# Side chains at a minibinder interface with a putative acetyltransferase

The target was a putative bacterial acetyltransferase.

Target sequence: MPAPDDARTSASTGASPDMPGRPVTDIAPTVPSPAAPDATALPDPSPTITVDGLTLRPLAARDEAQARAAVAELSQDGFAFLMGYEEEGDFTAVREAFARDARGDTDPRWVRSSMLAAEDAEGALVGRVSVRWELNEGLRHVNGHVGYAVRPGFRRRGHARRMLRGALALLHAEGVETALVTCDESNAGSVAVVTACGGVLRDRVHTRLDGTPKQDPTVRFDVPTAPLP

Starting binder sequence: SRLKELFQMKDEMDELFEKNKSKLSPKEIKYFENQIDYFVSMLQPFMYSDDEEKEYLFEKMKEFYDKFNKELLEAAQ

Predicted structure:
């Protein structure tokens, strides 16, 4: 069913060690896309990048209708487009939750992460990208630095590759020289996308985060973040 | 939502631990701190998992939460 530029870099779970609180970073985010004014919305400092007409940027108030459509579309495939906030009716609260994650205003054990809407040149929300700026033990085990989703109606157009390349460029600017990108072994579309972006297979993980066996192993790729020569 | 329930469990674990901390040995304090840290470390992987894995993880995290509460109250007797 999924094409090579399919929606998901699927992930599983693992145990996490004690971690220091998130690093204070001097890396200035790019200017976020303008969003509708909202007195309760706190700034999302996530960076912005455009790759072949596809813009990765913080989730904005104007995205609500298309994000809700994406939730409905992807739930049919068992994919959580808003990463657990699908049932939250207050979209400002959803955006603030992701903004807190991007600022590092979360539990000390959480790593800083960014939720980036993927918008094409016509203003369509084609998907989203989750970027995790550091790795804790669970992220090293099964999730990695990047997860992405492409809405069904926008698949097979190269968007997954653009999303991953954009995320890699942002990670490069942050000082991450090699990204960890993972997917289920059976997800041929994501395997193809990661490989096309220069991913080299590191290994396969046959366990869930709790150590129990996983039938569809997680394949882990090392992906250079620097532009290819 | 499942994510909201997990955040509530984390808050309850923190509250129960702080409430009973003075009744625990230093070794027990370290143990329960590590247990809370482990629970918290599972939240981001939960967020990034598909629906099937989310359901599996929720059940395991719920079991962990129930065990944590039971062990903590027993230690604090």
């Amino acid at each position: 069913m999924p094409a090579p530029d399919d929606a998901r870099t699927s992930a599983s779970t693992g145990a996490s060690p004690d971690m220091p609180g998130r690093p204070v970073t001097d890396i200035a985010p790019t200017v976020p896309s303008p969003a509708a004014p909202d007195a309760t919305a706190l700034p999302d400092p996530s960076p912005t990048i455009t790759v072949d007409g596809l813009t990765l940027r913080p989730l904005a108030a104007r995205d609500e209708a298309q994000a809700r459509a994406a939730v409905a579309e992807l739930s049919q495939d068992g994919f959580a487009f808003l990463m657990g906030y699908e049932e939250e009716g207050d979209f400002t609260a959803v955006r603030e939750a992701f903004a807190r994650d991007a600022r590092g205003d979360t539990d000390p054990r959480w790593v800083r992460s960014s939720m980036l809407a993927a918008e094409d040149a016509e203003g369509a929300l084609v998907g989203r990208v989750s970027v995790r700026w550091e790795l804790n033990e669970g992220l090293r085990h099964v999730n990695g630095h990047v997860g992405y989703a492409v809405r069904p109606g926008f698949r097979r157009r190269g968007h997954a590759r653009r999303m991953l390349r954009g995320a890699l460029a942002l990670l490069h600017a942050e000082g991450v020289e090699t990204a960890l990108v993972t997917c289920d072994e059976s997800n041929a579309g994501s395997v193809a996308v990661v490989t096309a972006c220069g991913g080299v297979l590191r290994d396969r993980v046959h366990t869930r985060l709790d150590g129990t066996p996983k039938q569809d192993p997680t394949v882990r790729f090392d992906v250079p973040t620097a532009p290819l020569p | 939502s499942r994510l909201k329930e997990l955040f509530q469990m984390k808050d309850e674990m923190d509250e129960l631990f702080e409430k009973n901390k003075s009744k625990l040995s230093p070794k027990e304090i370290k143990y329960f701190e590590n247990q809370i840290d482990y629970f918290v470390s599972m939240l981001q992987p939960f967020m990034y998992s598909d629906d099937e894995e989310k359901e599996y993880l929720f059940e395991k995290m719920k079991e962990f939460y129930d065990k944590f509460n039971k062990e903590l109250l027993e230690a604090a007797q």

All structures and changes in binding were predicted by computer rather than measured experimentally.

## The binder's loop between helices 2 and 3

The first mutant, S49→G with K54→R, was computed to be unfavorable, so the starting design remained the baseline. Binder S49 had only grazed target S12, T13 and A80, and binder K54 had lain loosely against target A80, M83 and G84. The mutant could not be placed reliably on the target. Such faint contacts did not explain the loss, although glycine may have made the loop too flexible.

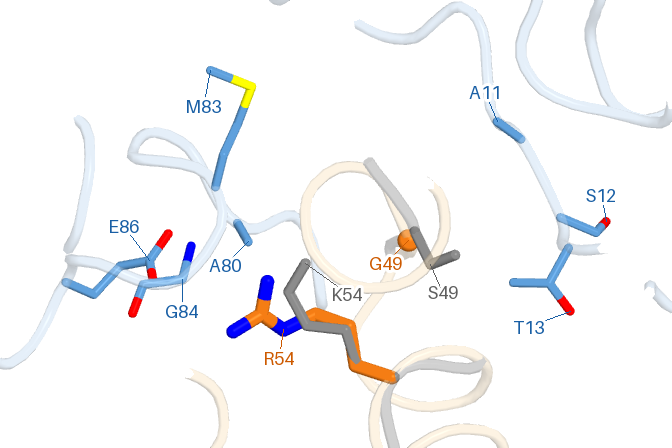
S49→G and K54→R laid onto the earlier pose near target S12, T13, A80 and M83, with old side chains gray, new ones orange and target residues blue. Each close-up shows one of several predicted models, with close polar atoms joined by dashes; a bond that most other predictions lack is treated as absent in the text.

With F7→K and D51→N, predicted binding was much stronger, and this mutant became the baseline. In helix 1, K7 rested against target W110 as phenylalanine had. At the start of helix 3, N51 kept the backbone hydrogen bond and packing with target G78 and added contact with target F79. A neutral amide may have suited this uncharged stretch better than a carboxylate, but neither substitution was tested alone.

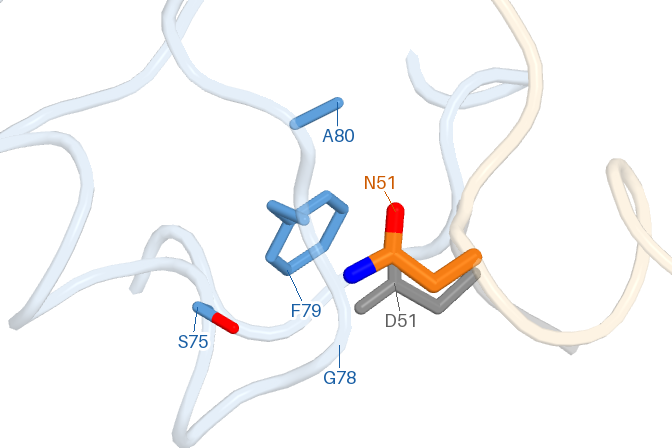
D51→N beside target S75, G78, F79 and A80.

M47→Q with L57→G made predicted binding much weaker. Binder position 47 traded packing against target Y85 for packing and a backbone hydrogen bond with target M83, while position 57 lost a light touch on target L209. The binder shifted, and its Y56 no longer lay against target D210. Either a polar group at a hydrophobic site or a helix-weakening glycine could have been responsible.

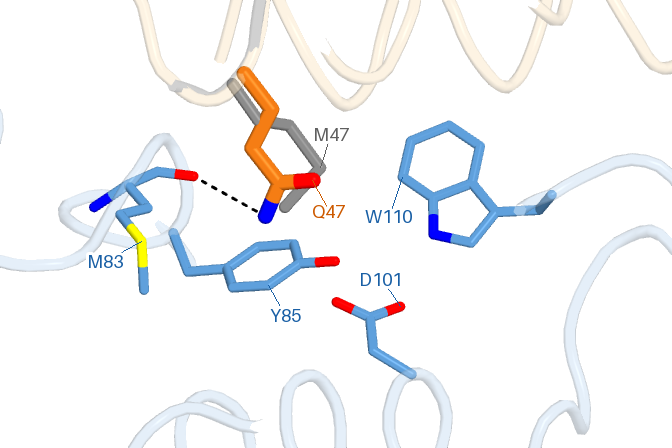
M47→Q among target M83, Y85, D101 and W110.

## Helix 3 and the neighboring face of helix 2

The pair E53→M and K60→H was computed to be unfavorable. Binder E53 had formed a salt bridge with target R208, which uncharged methionine could not replace, and K60 had brushed target D210. The binder adopted a different pose in which neither new residue held a steady contact.

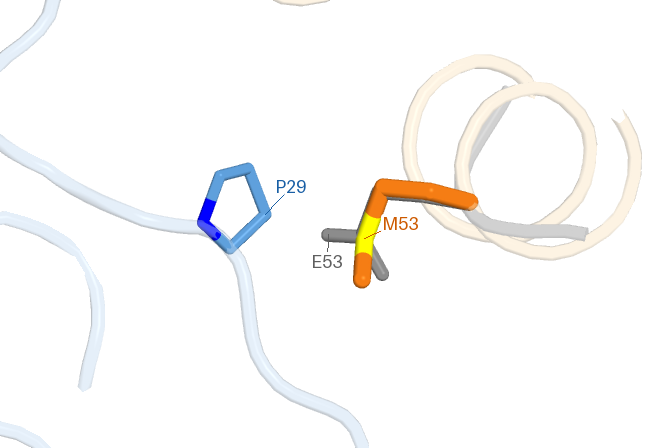
E53→M, with the old binder laid onto the new pose and target P29 drawn.

Predicted binding was stronger with Y48→F and K60→L, and both were carried forward. Binder F48 kept the tyrosine's contacts with target M83, R132, L139 and N143 but gave up its hydrogen bond to target S113, suggesting that the ring mattered more than the hydroxyl. Binder L60 settled against target D210, which lysine had scarcely reached. The gain could have come from either site.

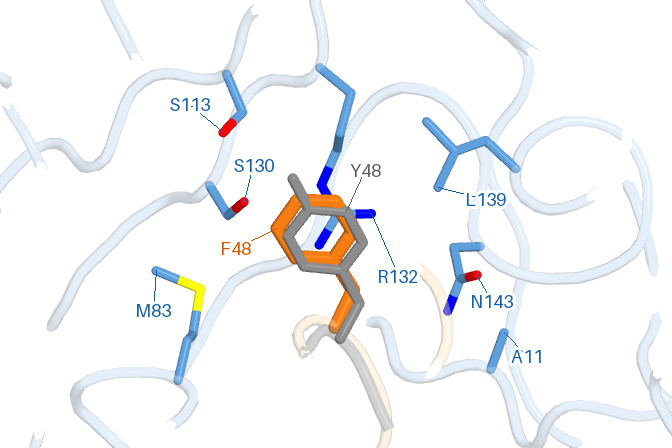
Y48→F surrounded by target M83, S113, R132, L139 and N143.

D37→G together with E53→F was computed to be strongly unfavorable. Two salt bridges disappeared, from binder D37 to target R109 and from binder E53 to target R208. F53 still lay against target S12 and T13 but lacked glutamate's hydrogen bonds to T13. The pose shifted, and new contacts elsewhere apparently did not make up for removing the acidic partners of two arginines.

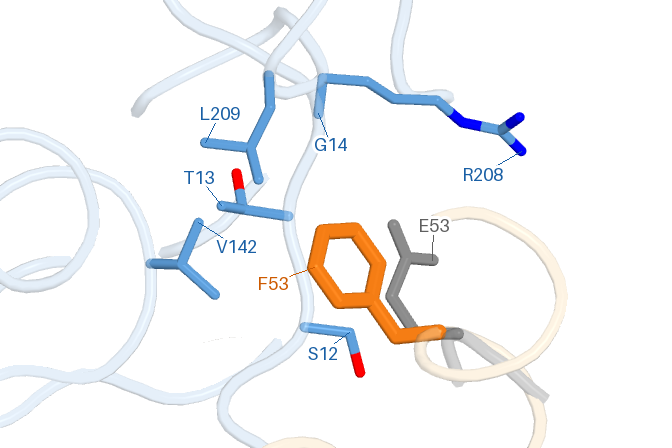
E53→F near target S12, T13, R208 and L209.

For E53→Q with L60→I, predicted binding was also much weaker. The binder took up another pose, with neither position in steady contact. Glutamine had nearly the shape of glutamate without its charge, so the result pointed to the salt bridge with target R208. However, β-branched isoleucine might also have spoiled the fit against target D210.

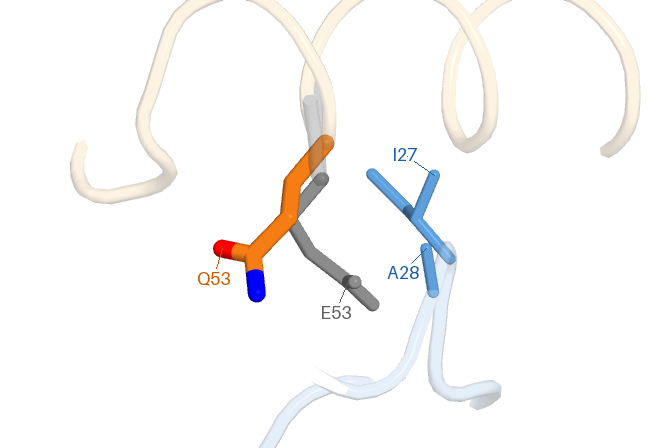
E53→Q, with the old binder laid onto the new pose beside target I27 and A28.

Combining E18→P with Y56→S gave weaker predicted binding. Binder Y56 had leaned on target R208 and D210 and formed hydrogen bonds to D210 and T212; the much shorter serine kept only a bond to D210. In the shifted pose, binder E53 also lost its salt bridge. Position 18 had no steady target contact before or after, but proline could have distorted helix 1.

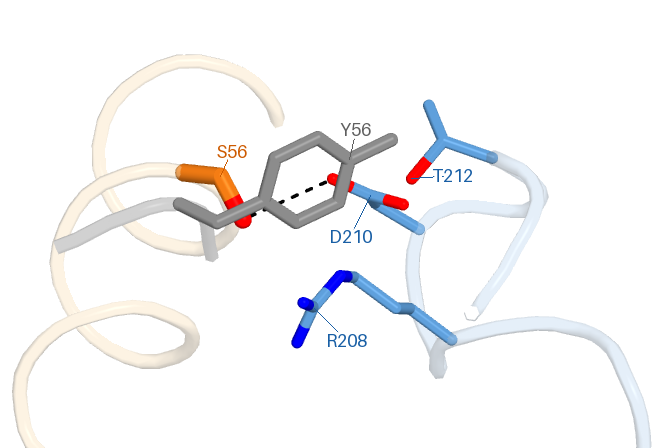
Y56→S facing target R208, D210 and T212.

## Helix 2 and the loop that follows it

The mutant carrying Y38→V and M47→Y was computed to be very unfavorable. In the baseline, binder Y38 had touched target P17 and M19, and M47 had nestled against target Y85 and W110. No dependable pose emerged for the mutant, so the cause remained uncertain: lost aromatic surface at 38 and added bulk at 47 were both possible.

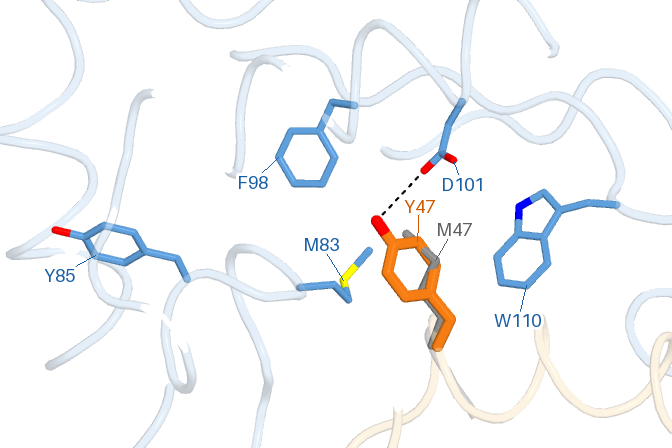
M47→Y with target M83, Y85, F98, D101 and W110.

Exchanging neighbors through D50→N and N51→D left predicted binding far weaker. The exchange removed a close approach of like charges between binder D50 and target D184, but the binder docked differently and position 51 lost target G78 and F79. This agreed with the earlier hint that asparagine suited position 51, although D50 might have had its own role in shaping the loop.

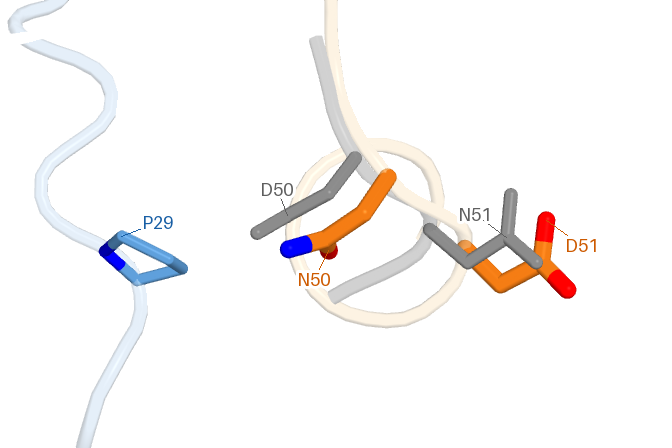
D50→N and N51→D, with the old binder laid onto the new pose and target P29 drawn.

E33→V with P45→V was computed to be favorable and gave the next baseline. Binder position 33 made no steady target contact in either form. V45 retained proline's contacts with target G138 and L209 and reached V142 in place of T13. As the pose shifted, binder V40 met target W110 and Q44 packed against target V111, while N51 and L57 lost target F79 and L209, respectively. Valine plausibly fitted this hydrophobic patch and allowed a more regular helix, though its effect was not separated from that of V33.

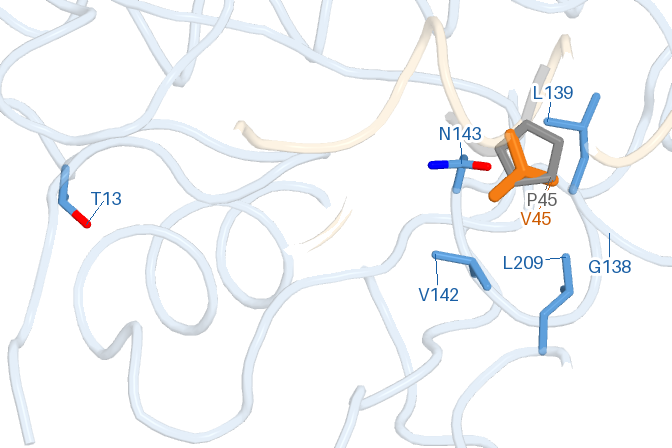
P45→V near target T13, G138, V142 and L209.

With D14→T and M47→Y, predicted binding was weaker. Binder T14 no longer placed a negative charge near target D107, but it forfeited the salt bridge to target R109. Y47 kept target W110 and added packing with M83 and a hydrogen bond to D101. Meanwhile the binder shifted, its L3 left target G84 and Y85 for E87, and its K7 lost a hydrogen bond to Y85. The local gains may have come at the expense of helix 1.

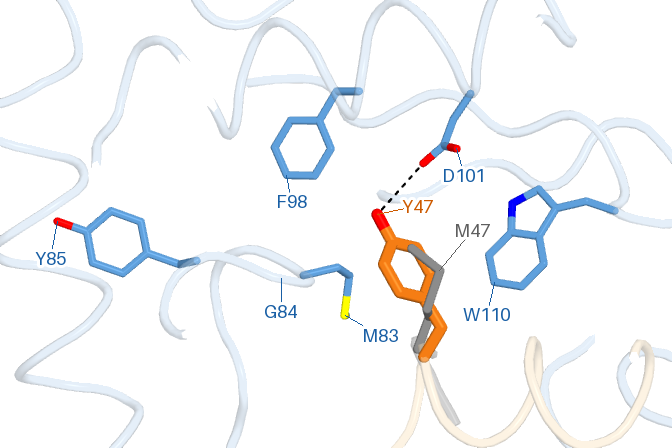
M47→Y amid target M83, G84, Y85, D101 and W110.

## The binder's N-terminus, aromatic contacts and helix 3

L3→Y paired with F48→Y was computed to be unfavorable. Binder Y3 held on to target Y85 but not G84, and K7 lost its hydrogen bond to Y85. Binder Y48 regained the hydrogen bond to target S113. Both comparisons at position 48 thus favored the design with phenylalanine, although each included a second substitution.

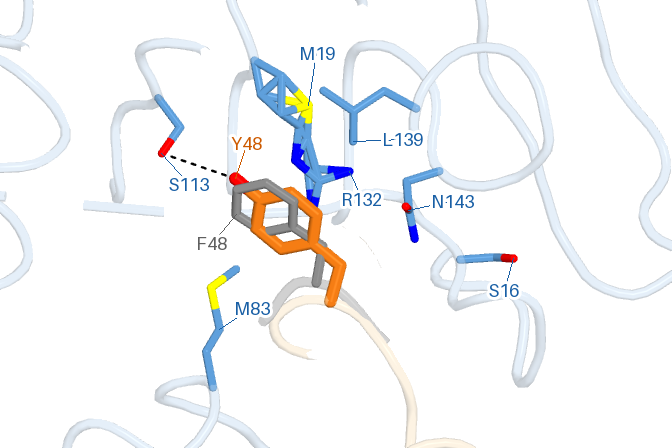
F48→Y among target M83, S113, R132, L139 and N143.

Y38→F and Y56→H left predicted binding essentially unchanged, and the baseline was kept. Binder F38 packed against target E137 and L209, where tyrosine had only skimmed L209. H56 preserved the packing with target R208 and the hydrogen bond to D210, but not the bond to T212. Set beside the serine mutant, this suggested that a ring able to hydrogen-bond was the useful feature at 56.

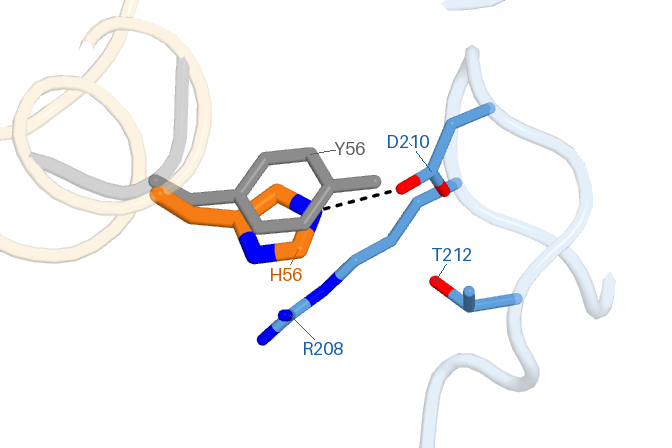
Y56→H beside target R208, D210 and T212.

S1→N with E53→K was computed to be strongly unfavorable. Binder S1 had made only glancing contact with target G84 and E87, whereas E53 had paired with target R208. The mutant had no trustworthy pose, but placing a positive charge opposite that arginine seemed the likelier cause.

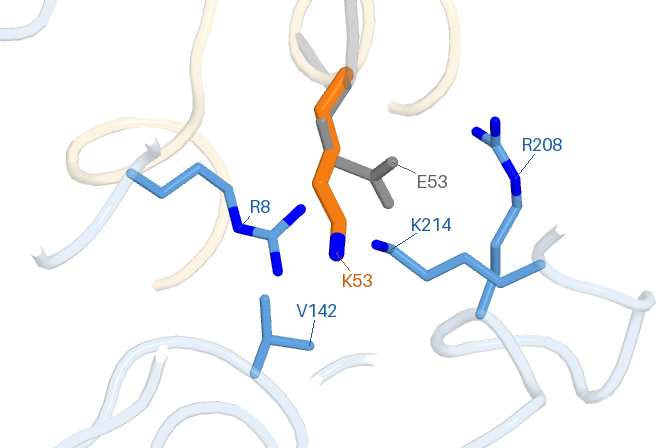
E53→K laid onto the earlier pose near target R8, V142, R208 and K214.

## The interface as a whole

The best design carried F7→K, E33→V, P45→V, Y48→F, D51→N and K60→L. Its predicted binding was much stronger than that of the starting design, and its interface was modelled with confidence.

Final binder sequence: SRLKELKQMKDEMDELFEKNKSKLSPKEIKYFVNQIDYFVSMLQVFMFSDNEEKEYLFELMKEFYDKFNKELLEAAQ

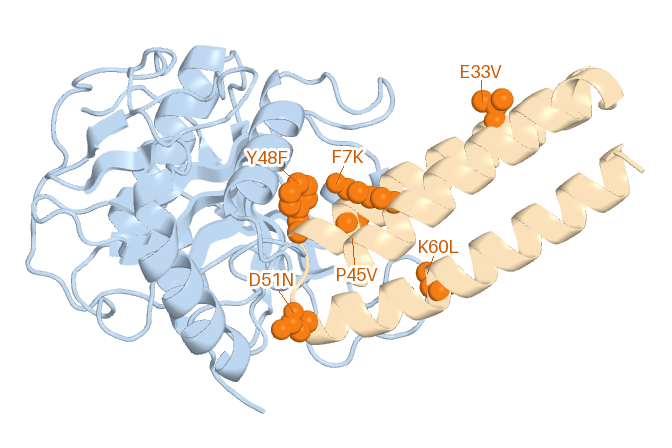
The final complex, with the target pale blue, the binder pale orange and side chains that differ from the start as orange spheres.

Because substitutions came in pairs, preferences at single positions remained inferences. The predictions favored a largely hydrophobic face on binder helix 2: V40, L43 and M47 against target W110, valine at 45 against target V142 and L209, and phenylalanine at 48 among target M83, R132 and L139. Along helix 1, the favored design placed L3 and K7 at target Y85, with K10 and D14 pairing with target D107 and R109, respectively.

On helix 3, the predictions favored a neutral amide at 51 beside target G78, a hydrogen-bonding ring at 56 and leucine at 60 near target D210. The most consistent preference was for glutamate at 53 opposite target R208, since every mutant that replaced it had weaker predicted binding. The predictions argued against removing acidic partners of the target's arginines, replacing M47 with glutamine or tyrosine, and introducing glycine or proline, even when new contacts appeared elsewhere.